# An antibody Fv against a Nioella Lrp/AsnC domain

The binder covers one face of a helix, the loop and strand that follow it, and part of a second loop on its target, an Lrp/AsnC ligand binding domain-containing protein from Nioella. All structures and binding effects here are predicted by computation, not measured.

Target sequence: MMQTVFVQIRCKPGTTYDVAFAIVLKEIHAELYSTSGEYDLLVKLIIPKGDDIGRYINDAFRDVDGIERTLTTLTFKAF

Starting Fv: VH: QITLKESGPTLVKPTQTLTLTCTFSGFLQSFDDLDASWIRQPPGKALEWLASILKGNKKEYNPSLKSRLTVTKDTSKNQVVLTMTNMDPVDTATYYCARDVRMLLPYWGQGTLVTVSS VL: DIQMTQSPSSLSTSVGDRVTITCRASQDISNLLAWYQQKPGKAPKLLIYDATRLHSGVASRFSGSGSGTDFTFTISSLQPEDVATYFCQQTWSYPITFGQGTKLEIK

Modelled complex:
Amino acid sequence: MMQTVFVQIRCKPGTTYDVAFAIVLKEIHAELYSTSGEYDLLVKLIIPKGDDIGRYINDAFRDVDGIERTLTTLTFKAF
Amino acid sequence: QITLKESGPTLVKPTQTLTLTCTFSGFLQSFDDLDASWIRQPPGKALEWLASILKGNKKEYNPSLKSRLTVTKDTSKNQVVLTMTNMDPVDTATYYCARDVRMLLPYWGQGTLVTVSS
Amino acid sequence: DIQMTQSPSSLSTSVGDRVTITCRASQDISNLLAWYQQKPGKAPKLLIYDATRLHSGVASRFSGSGSGTDFTFTISSLQPEDVATYFCQQTWSYPITFGQGTKLEIK
Repeated sequence: MMQTVFVQIRCKPGTTYDVAFAIVLKEIHAELYSTSGEYDLLVKLIIPKGDDIGRYINDAFRDVDGIERTLTTLTFKAF
Repeated sequence: QITLKESGPTLVKPTQTLTLTCTFSGFLQSFDDLDASWIRQPPGKALEWLASILKGNKKEYNPSLKSRLTVTKDTSKNQVVLTMTNMDPVDTATYYCARDVRMLLPYWGQGTLVTVSS
Repeated sequence: DIQMTQSPSSLSTSVGDRVTITCRASQDISNLLAWYQQKPGKAPKLLIYDATRLHSGVASRFSGSGSGTDFTFTISSLQPEDVATYFCQQTWSYPITFGQGTKLEIK
């Protein structure tokens, strides 16, 4: 059983493509986009239900340099 | 964790066509978005890139082998297929498939030894 | 095509020693250079990309430096599990090309 979580990432100036590339190389994402506005990247994650989402996300991005902050959005139902 | 596995014959006679299949599993992305490469390694020798299939069905081939190679993707089976015609004993090697990310190869299959012999 | 020339072809040294391997590209490839480790009977494992960046899960004793045409791979303190062949690869353009490899052994 899997659940979808979205993470918006704000990157240090000049690092967005490096951060995106590191994420892609780790193969932790279902989808990854560059975005306009307050955040620079949007990541779709698919996480096993019952897992600690906070720890999962923390572990997934732990060794990715260039991340300033993240904003996690949980989802409950897909239409 | 994304994993790749090569399958196909381990023994091929000279002049025959080799068909190898790479099966992807454990990925979270759409299979159509996954680039893949084929690389071979003769026993005790250096790695030699053969072909890549990229997003949008874009294909790249080793120019010295291009006339003998075809790479395709079967989305319904999560497979990438390499065909190499007119096999010769010098083509004896371990054949690998790998996840291709802008020419970087972060994940490889275990490889399959293909022996070309009478 | 971009030719990758790697040296030395083999190296025998002691646990704890600093190991240095070099790779030269036949043209400027900026920082688009990767290093792989290959143990006998196994597929290569990506260690370093973009000349200096460690891939996830790679020990900090591994490092890379250089840009342009001259690149260096370093193991700061050799461990027994580091016995392997090491390859460089340019990621500048197709066709993908590799160095011939450096076989690393322990005395």

HC and LC mark the binder's heavy and light chains, and numbering is sequential along each chain. Each mutant is made from and compared with the parent, the best design so far.

## The heavy-chain loops and their neighbours

With HC L28V, Q29R and L104F, is binding to the target tightened or loosened?

Result: Loosened, by the look of the prediction. HC R29 trades glutamine's hydrogen bonds for a salt bridge to target E27, and LC S56 gains a hydrogen bond to target K26. However, HC V28 loses target H29 and HC F104 loses target L25. Lost packing may outweigh the gains, though no edit is isolated.

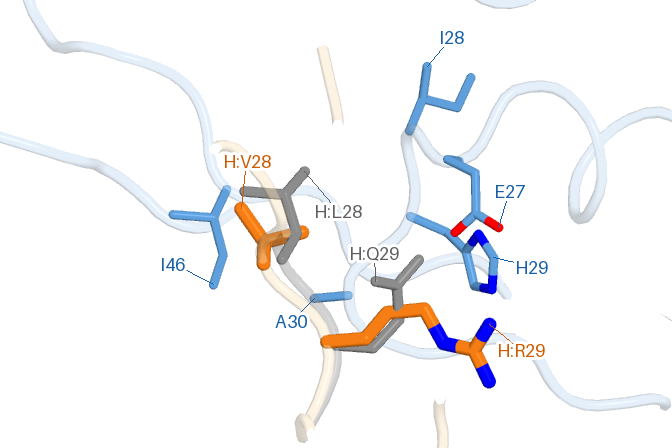
HC Q29R and L28V near target E27, H29 and A30, with old side chains gray, new ones orange and target residues blue. The close-ups each come from a single predicted structure, whose polar contacts are dashed; the text follows the consensus of the predictions, so the two can differ.

Is HC V101M deleterious to binding of the target?

Result: Yes, it is predicted to be deleterious. In CDR-H3, valine nestles against target F21, V24 and L25. Methionine exchanges target F21 for E27, and HC Q29 loses its packing against target H29. A compact, branched side chain seems to suit this hydrophobic patch better.

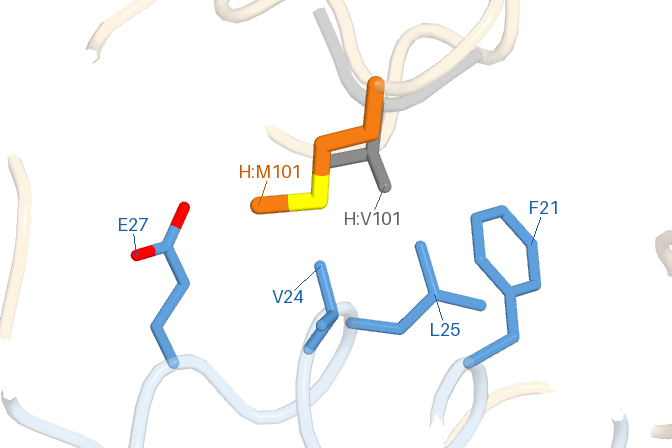
HC V101M beside target F21, V24, L25 and E27.

Would you expect HC R99Y with LC H55L to destabilise the complex?

Result: Yes, the modelled complex is greatly destabilised. HC Y99 replaces a salt bridge to target E27 with a hydrogen bond, while LC L55 still touches target L25. HC Q29 and Y107 each lose a hydrogen bond to the target backbone, and HC L28 leaves target A30, suggesting a wider disturbance that either edit could cause.

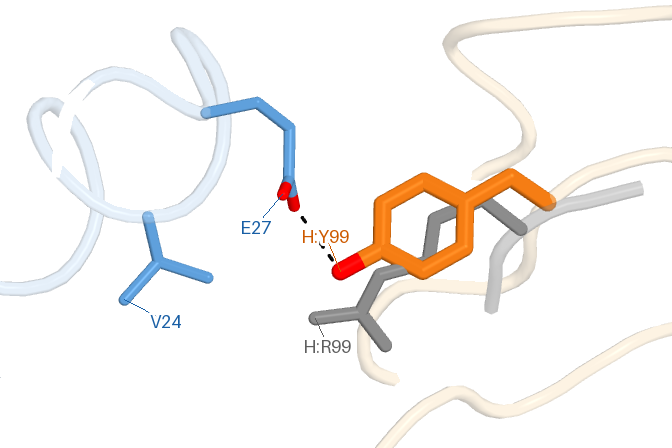
HC R99Y beside target V24 and E27.

True or false: HC Y107L strengthens binding to the target.

Result: False; predicted binding is essentially unchanged, and the parent stays. Tyrosine touches target E27 and hydrogen-bonds to the backbone of target L25 and K26, whereas leucine makes no lasting contact. The contacts do not explain why this costs so little.

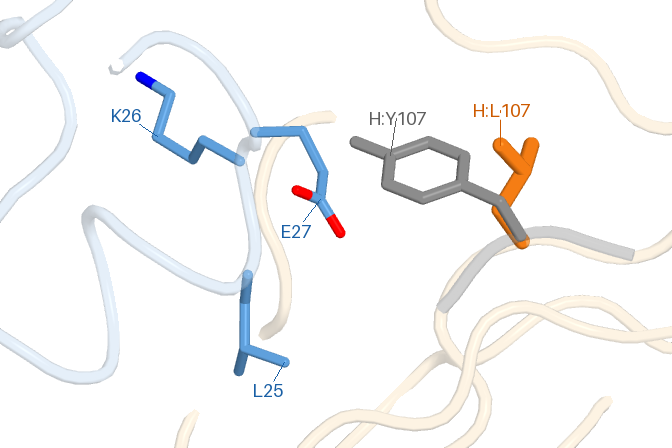
HC Y107L near target L25, K26 and E27.

## Across the target's helix and loops

Say whether HC L28P and L104T with LC Y49W hurt or help binding.

Result: They help, as computed, and this mutant becomes the parent. LC W49, a framework residue, keeps target F21 and L25 and adds A22, plausibly through its larger ring. HC P28 keeps target H29 and swaps A30 for E27, while HC T104 keeps only target L25. HC F27 now meets target E27 and HC Q29 gains a hydrogen bond to target H29, although HC Y107 loses its bond to target L25. No single edit can take the credit.

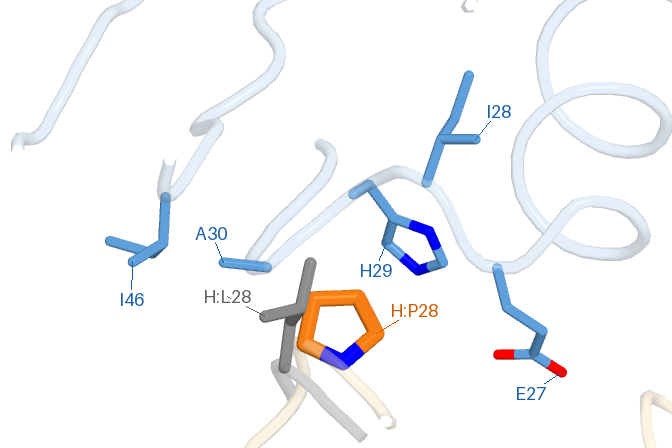
HC L28P beside target E27, I28, H29 and A30.

With HC F27M and LC S56M, is binding tightened or loosened?

Result: Greatly loosened, according to the prediction. HC M27 gives up phenylalanine's contact with target E27. LC M56 still touches target K26 but lacks serine's hydroxyl and loses the hydrogen bond to target D63. Either loss could matter.

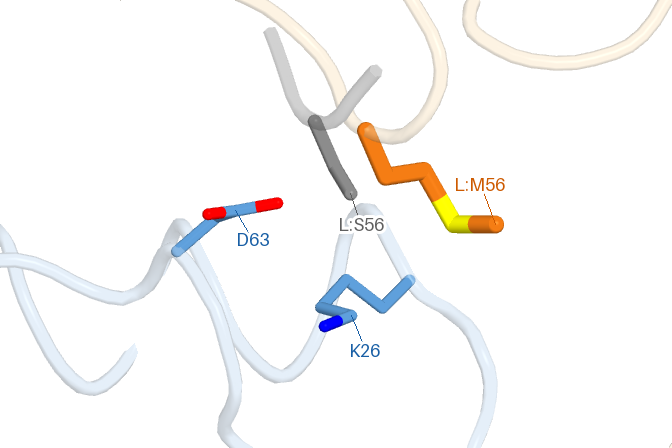
LC S56M near target K26 and D63.

Are HC T104M and P106R with LC W49M deleterious to binding?

Result: Yes, severely so in the prediction. In the parent, all three positions touch target L25, and LC W49 also covers target F21 and A22. The mutant cannot be placed reliably, so its contacts are unknown. A charge beside this hydrophobic patch and the loss of an aromatic ring are plausible liabilities.

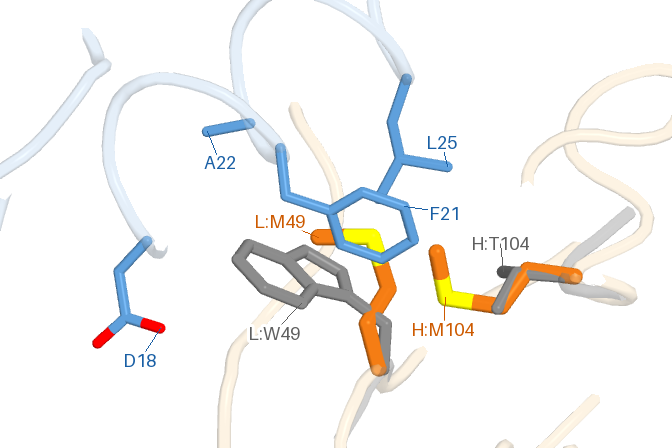
LC W49M and HC T104M overlaid on the parent's pose, near target F21, A22 and L25.

Would you expect HC Q29L and Y107L with LC H55I to destabilise the complex?

Result: Yes, strong destabilisation is predicted, and no dependable binding geometry emerges. Leucine side chains cannot supply the hydrogen bonds from HC Q29 to target E27 and H29, or from HC Y107 to target K26. LC H55, which meets target L25, also goes. HC Y107L was neutral in an earlier parent, which casts suspicion on the other edits or the combination.

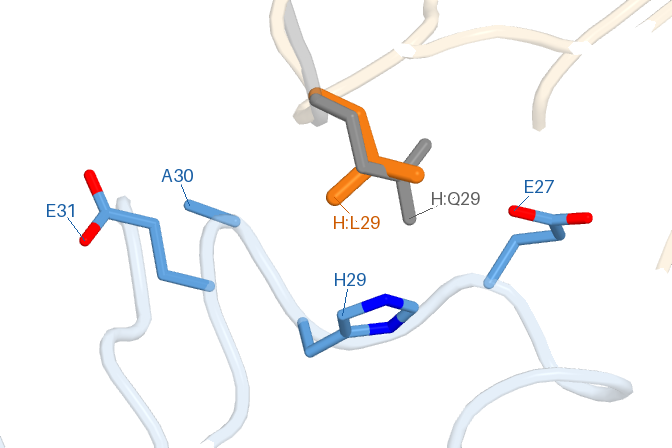
HC Q29L overlaid on the parent's pose, near target E27, H29 and A30.

True or false: HC P28E with P106E strengthens binding.

Result: False; computed binding gets much weaker, and the mutant's placement is uncertain. In the parent, HC P28 lies against target E27 and H29, and HC P106 against target L25. Glutamates may make both loops floppier while bringing negative charge near target E27.

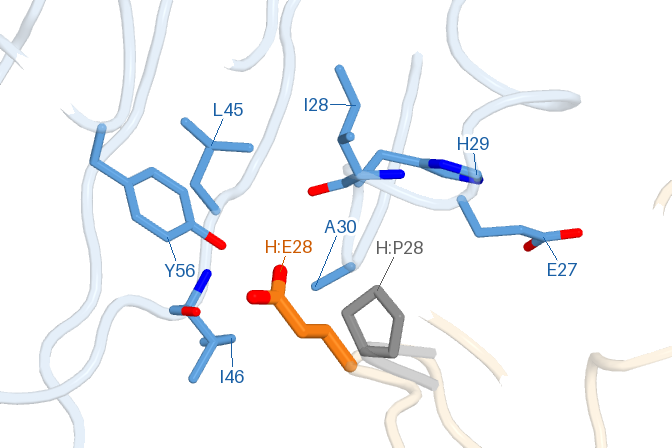
HC P28E overlaid on the parent's pose, near target E27, I28, H29 and A30.

## CDR-L2 and the base of CDR-H3

Say whether LC H55I hurts or helps binding.

Result: It hurts predicted binding. Both side chains touch target L25, so the contacts offer no explanation. Histidine's shape or polarity may matter.

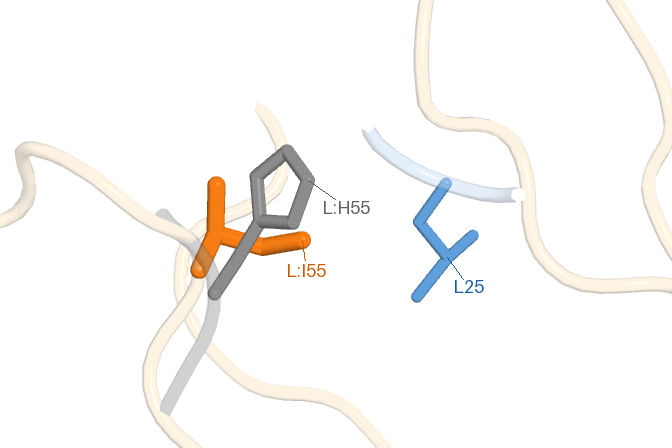
LC H55I beside target L25.

With HC R99D and LC R53K, is binding tightened or loosened?

Result: Tightened, by the look of the model, and both edits pass into the parent. LC K53 preserves the salt bridge to target D18. HC D99 still touches target E27, but a like-charge pairing replaces the salt bridge. HC Y107 gains packing against target K26, while HC Q29 loses packing against target H29. These contacts do not account for the improvement.

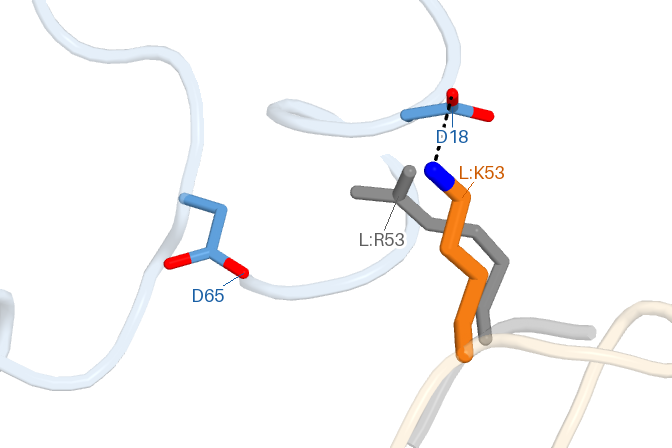
LC R53K near target D18 and D65.

Is LC H55F deleterious to binding?

Result: Yes, it is computed to be deleterious. Phenylalanine keeps target L25 and even adds K26, so extra contact is no guarantee of benefit. Since isoleucine also fares poorly, histidine's polar ring may offer something that hydrophobic replacements lack.

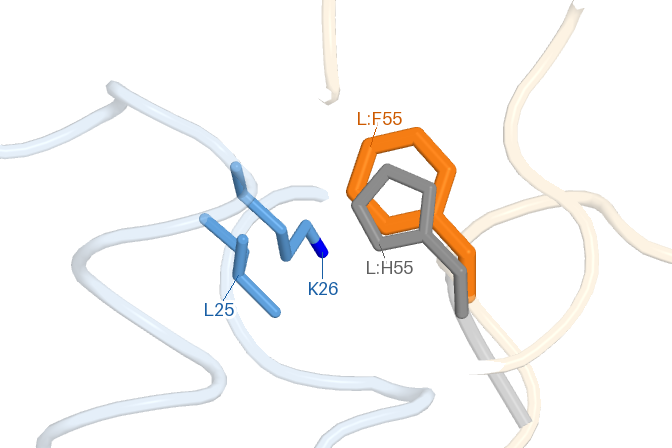
LC H55F beside target L25 and K26.

## CDR-H1 and the light-chain contacts

Would you expect HC P28S with LC S56N to destabilise the complex?

Result: Yes, the complex is expected to be far less stable. In this parent HC P28 spans target E27 through A30, whereas serine reaches only A30. HC F27 loses target E27, and HC Q29 loses a hydrogen bond to target H29. LC N56 keeps target K26 but drops the bond to D63. Either site could be responsible.

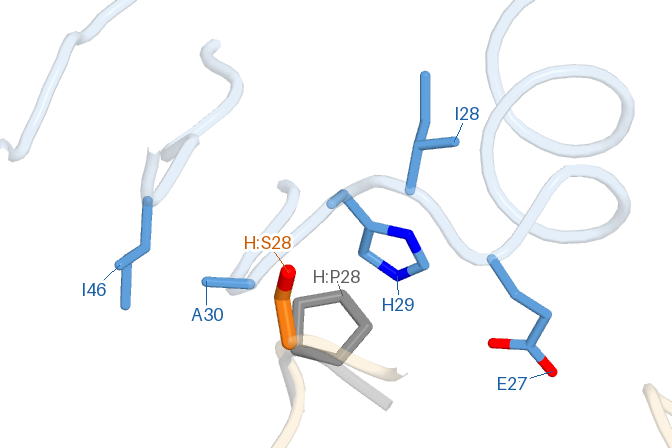
HC P28S beside target E27, I28, H29 and A30.

True or false: HC Q29R strengthens binding.

Result: True, predicted binding improves, and this mutant becomes the parent. Glutamine's hydrogen bonds to target E27 and H29 give way to a salt bridge with E27 and packing along H29 and A30. Arginine's charge and length probably suit this site. The same edit appeared in a weaker mutant earlier, so its companions or the different parent likely explain that result.

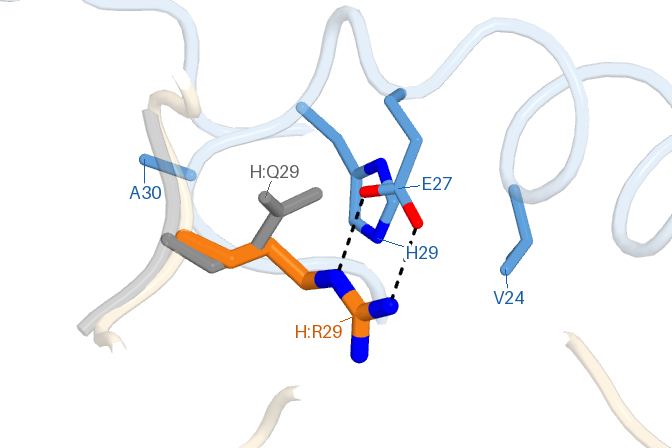
HC Q29R near target E27, H29 and A30.

Say whether HC P28L and R29Q with LC W49Y hurt or help binding.

Result: They hurt, as modelled. All three restore starting residues. HC L28 keeps only target A30, HC Q29 returns from a salt bridge to hydrogen bonds, and LC Y49 loses target D18 and A22. HC F27 also leaves target E27, and LC S56 loses a hydrogen bond to target K26. A new contact between LC D50 and target F21 apparently cannot compensate.

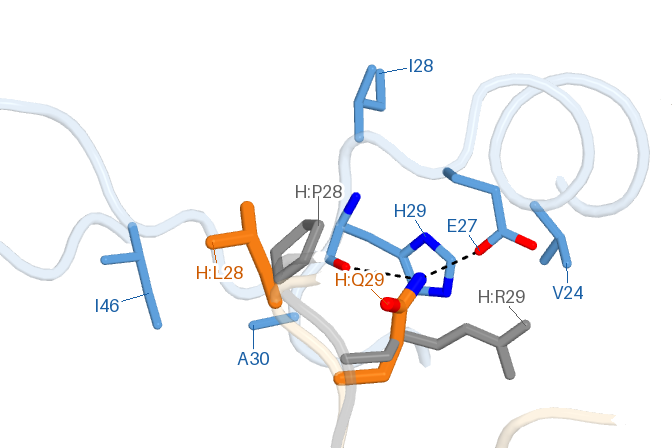
HC P28L and R29Q near target E27, I28, H29 and A30.

## The whole interface

The best design carries HC L28P, Q29R, R99D and L104T with LC Y49W and R53K. It is predicted to bind far better than the starting Fv, with a confidently modelled interface.

Final Fv: VH: QITLKESGPTLVKPTQTLTLTCTFSGFPRSFDDLDASWIRQPPGKALEWLASILKGNKKEYNPSLKSRLTVTKDTSKNQVVLTMTNMDPVDTATYYCADDVRMTLPYWGQGTLVTVSS VL: DIQMTQSPSSLSTSVGDRVTITCRASQDISNLLAWYQQKPGKAPKLLIWDATKLHSGVASRFSGSGSGTDFTFTISSLQPEDVATYFCQQTWSYPITFGQGTKLEIK

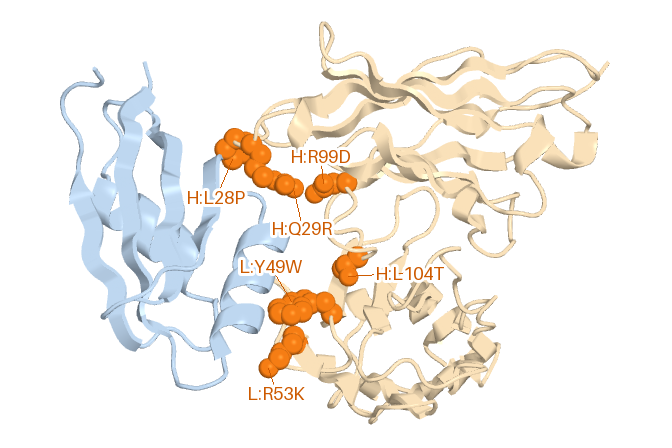
The final complex, with the target pale blue, the binder pale orange and side chains that differ from the start as orange spheres.

On the target's hydrophobic helix face, around F21 and L25, the predictions favor compact HC V101 and polar LC H55, both supported by single edits. Grouped edits also point to a broad aromatic at LC 49 and proline at HC 106, and show that threonine is accommodated at HC 104.

Along target E27 through A30, they favor arginine at HC 29 and, less directly, proline at HC 28 and phenylalanine at HC 27. The favored designs also keep a positive side chain at LC 53 for target D18 and serine at LC 56 for target D63. Neither the HC 99 salt bridge nor the HC Y107 hydrogen bonds appear essential.

The predictions argue against hydrophobic replacements at LC 55 and methionine at HC 101 and, more tentatively, against larger residues at LC 56 or charges in place of the interface prolines.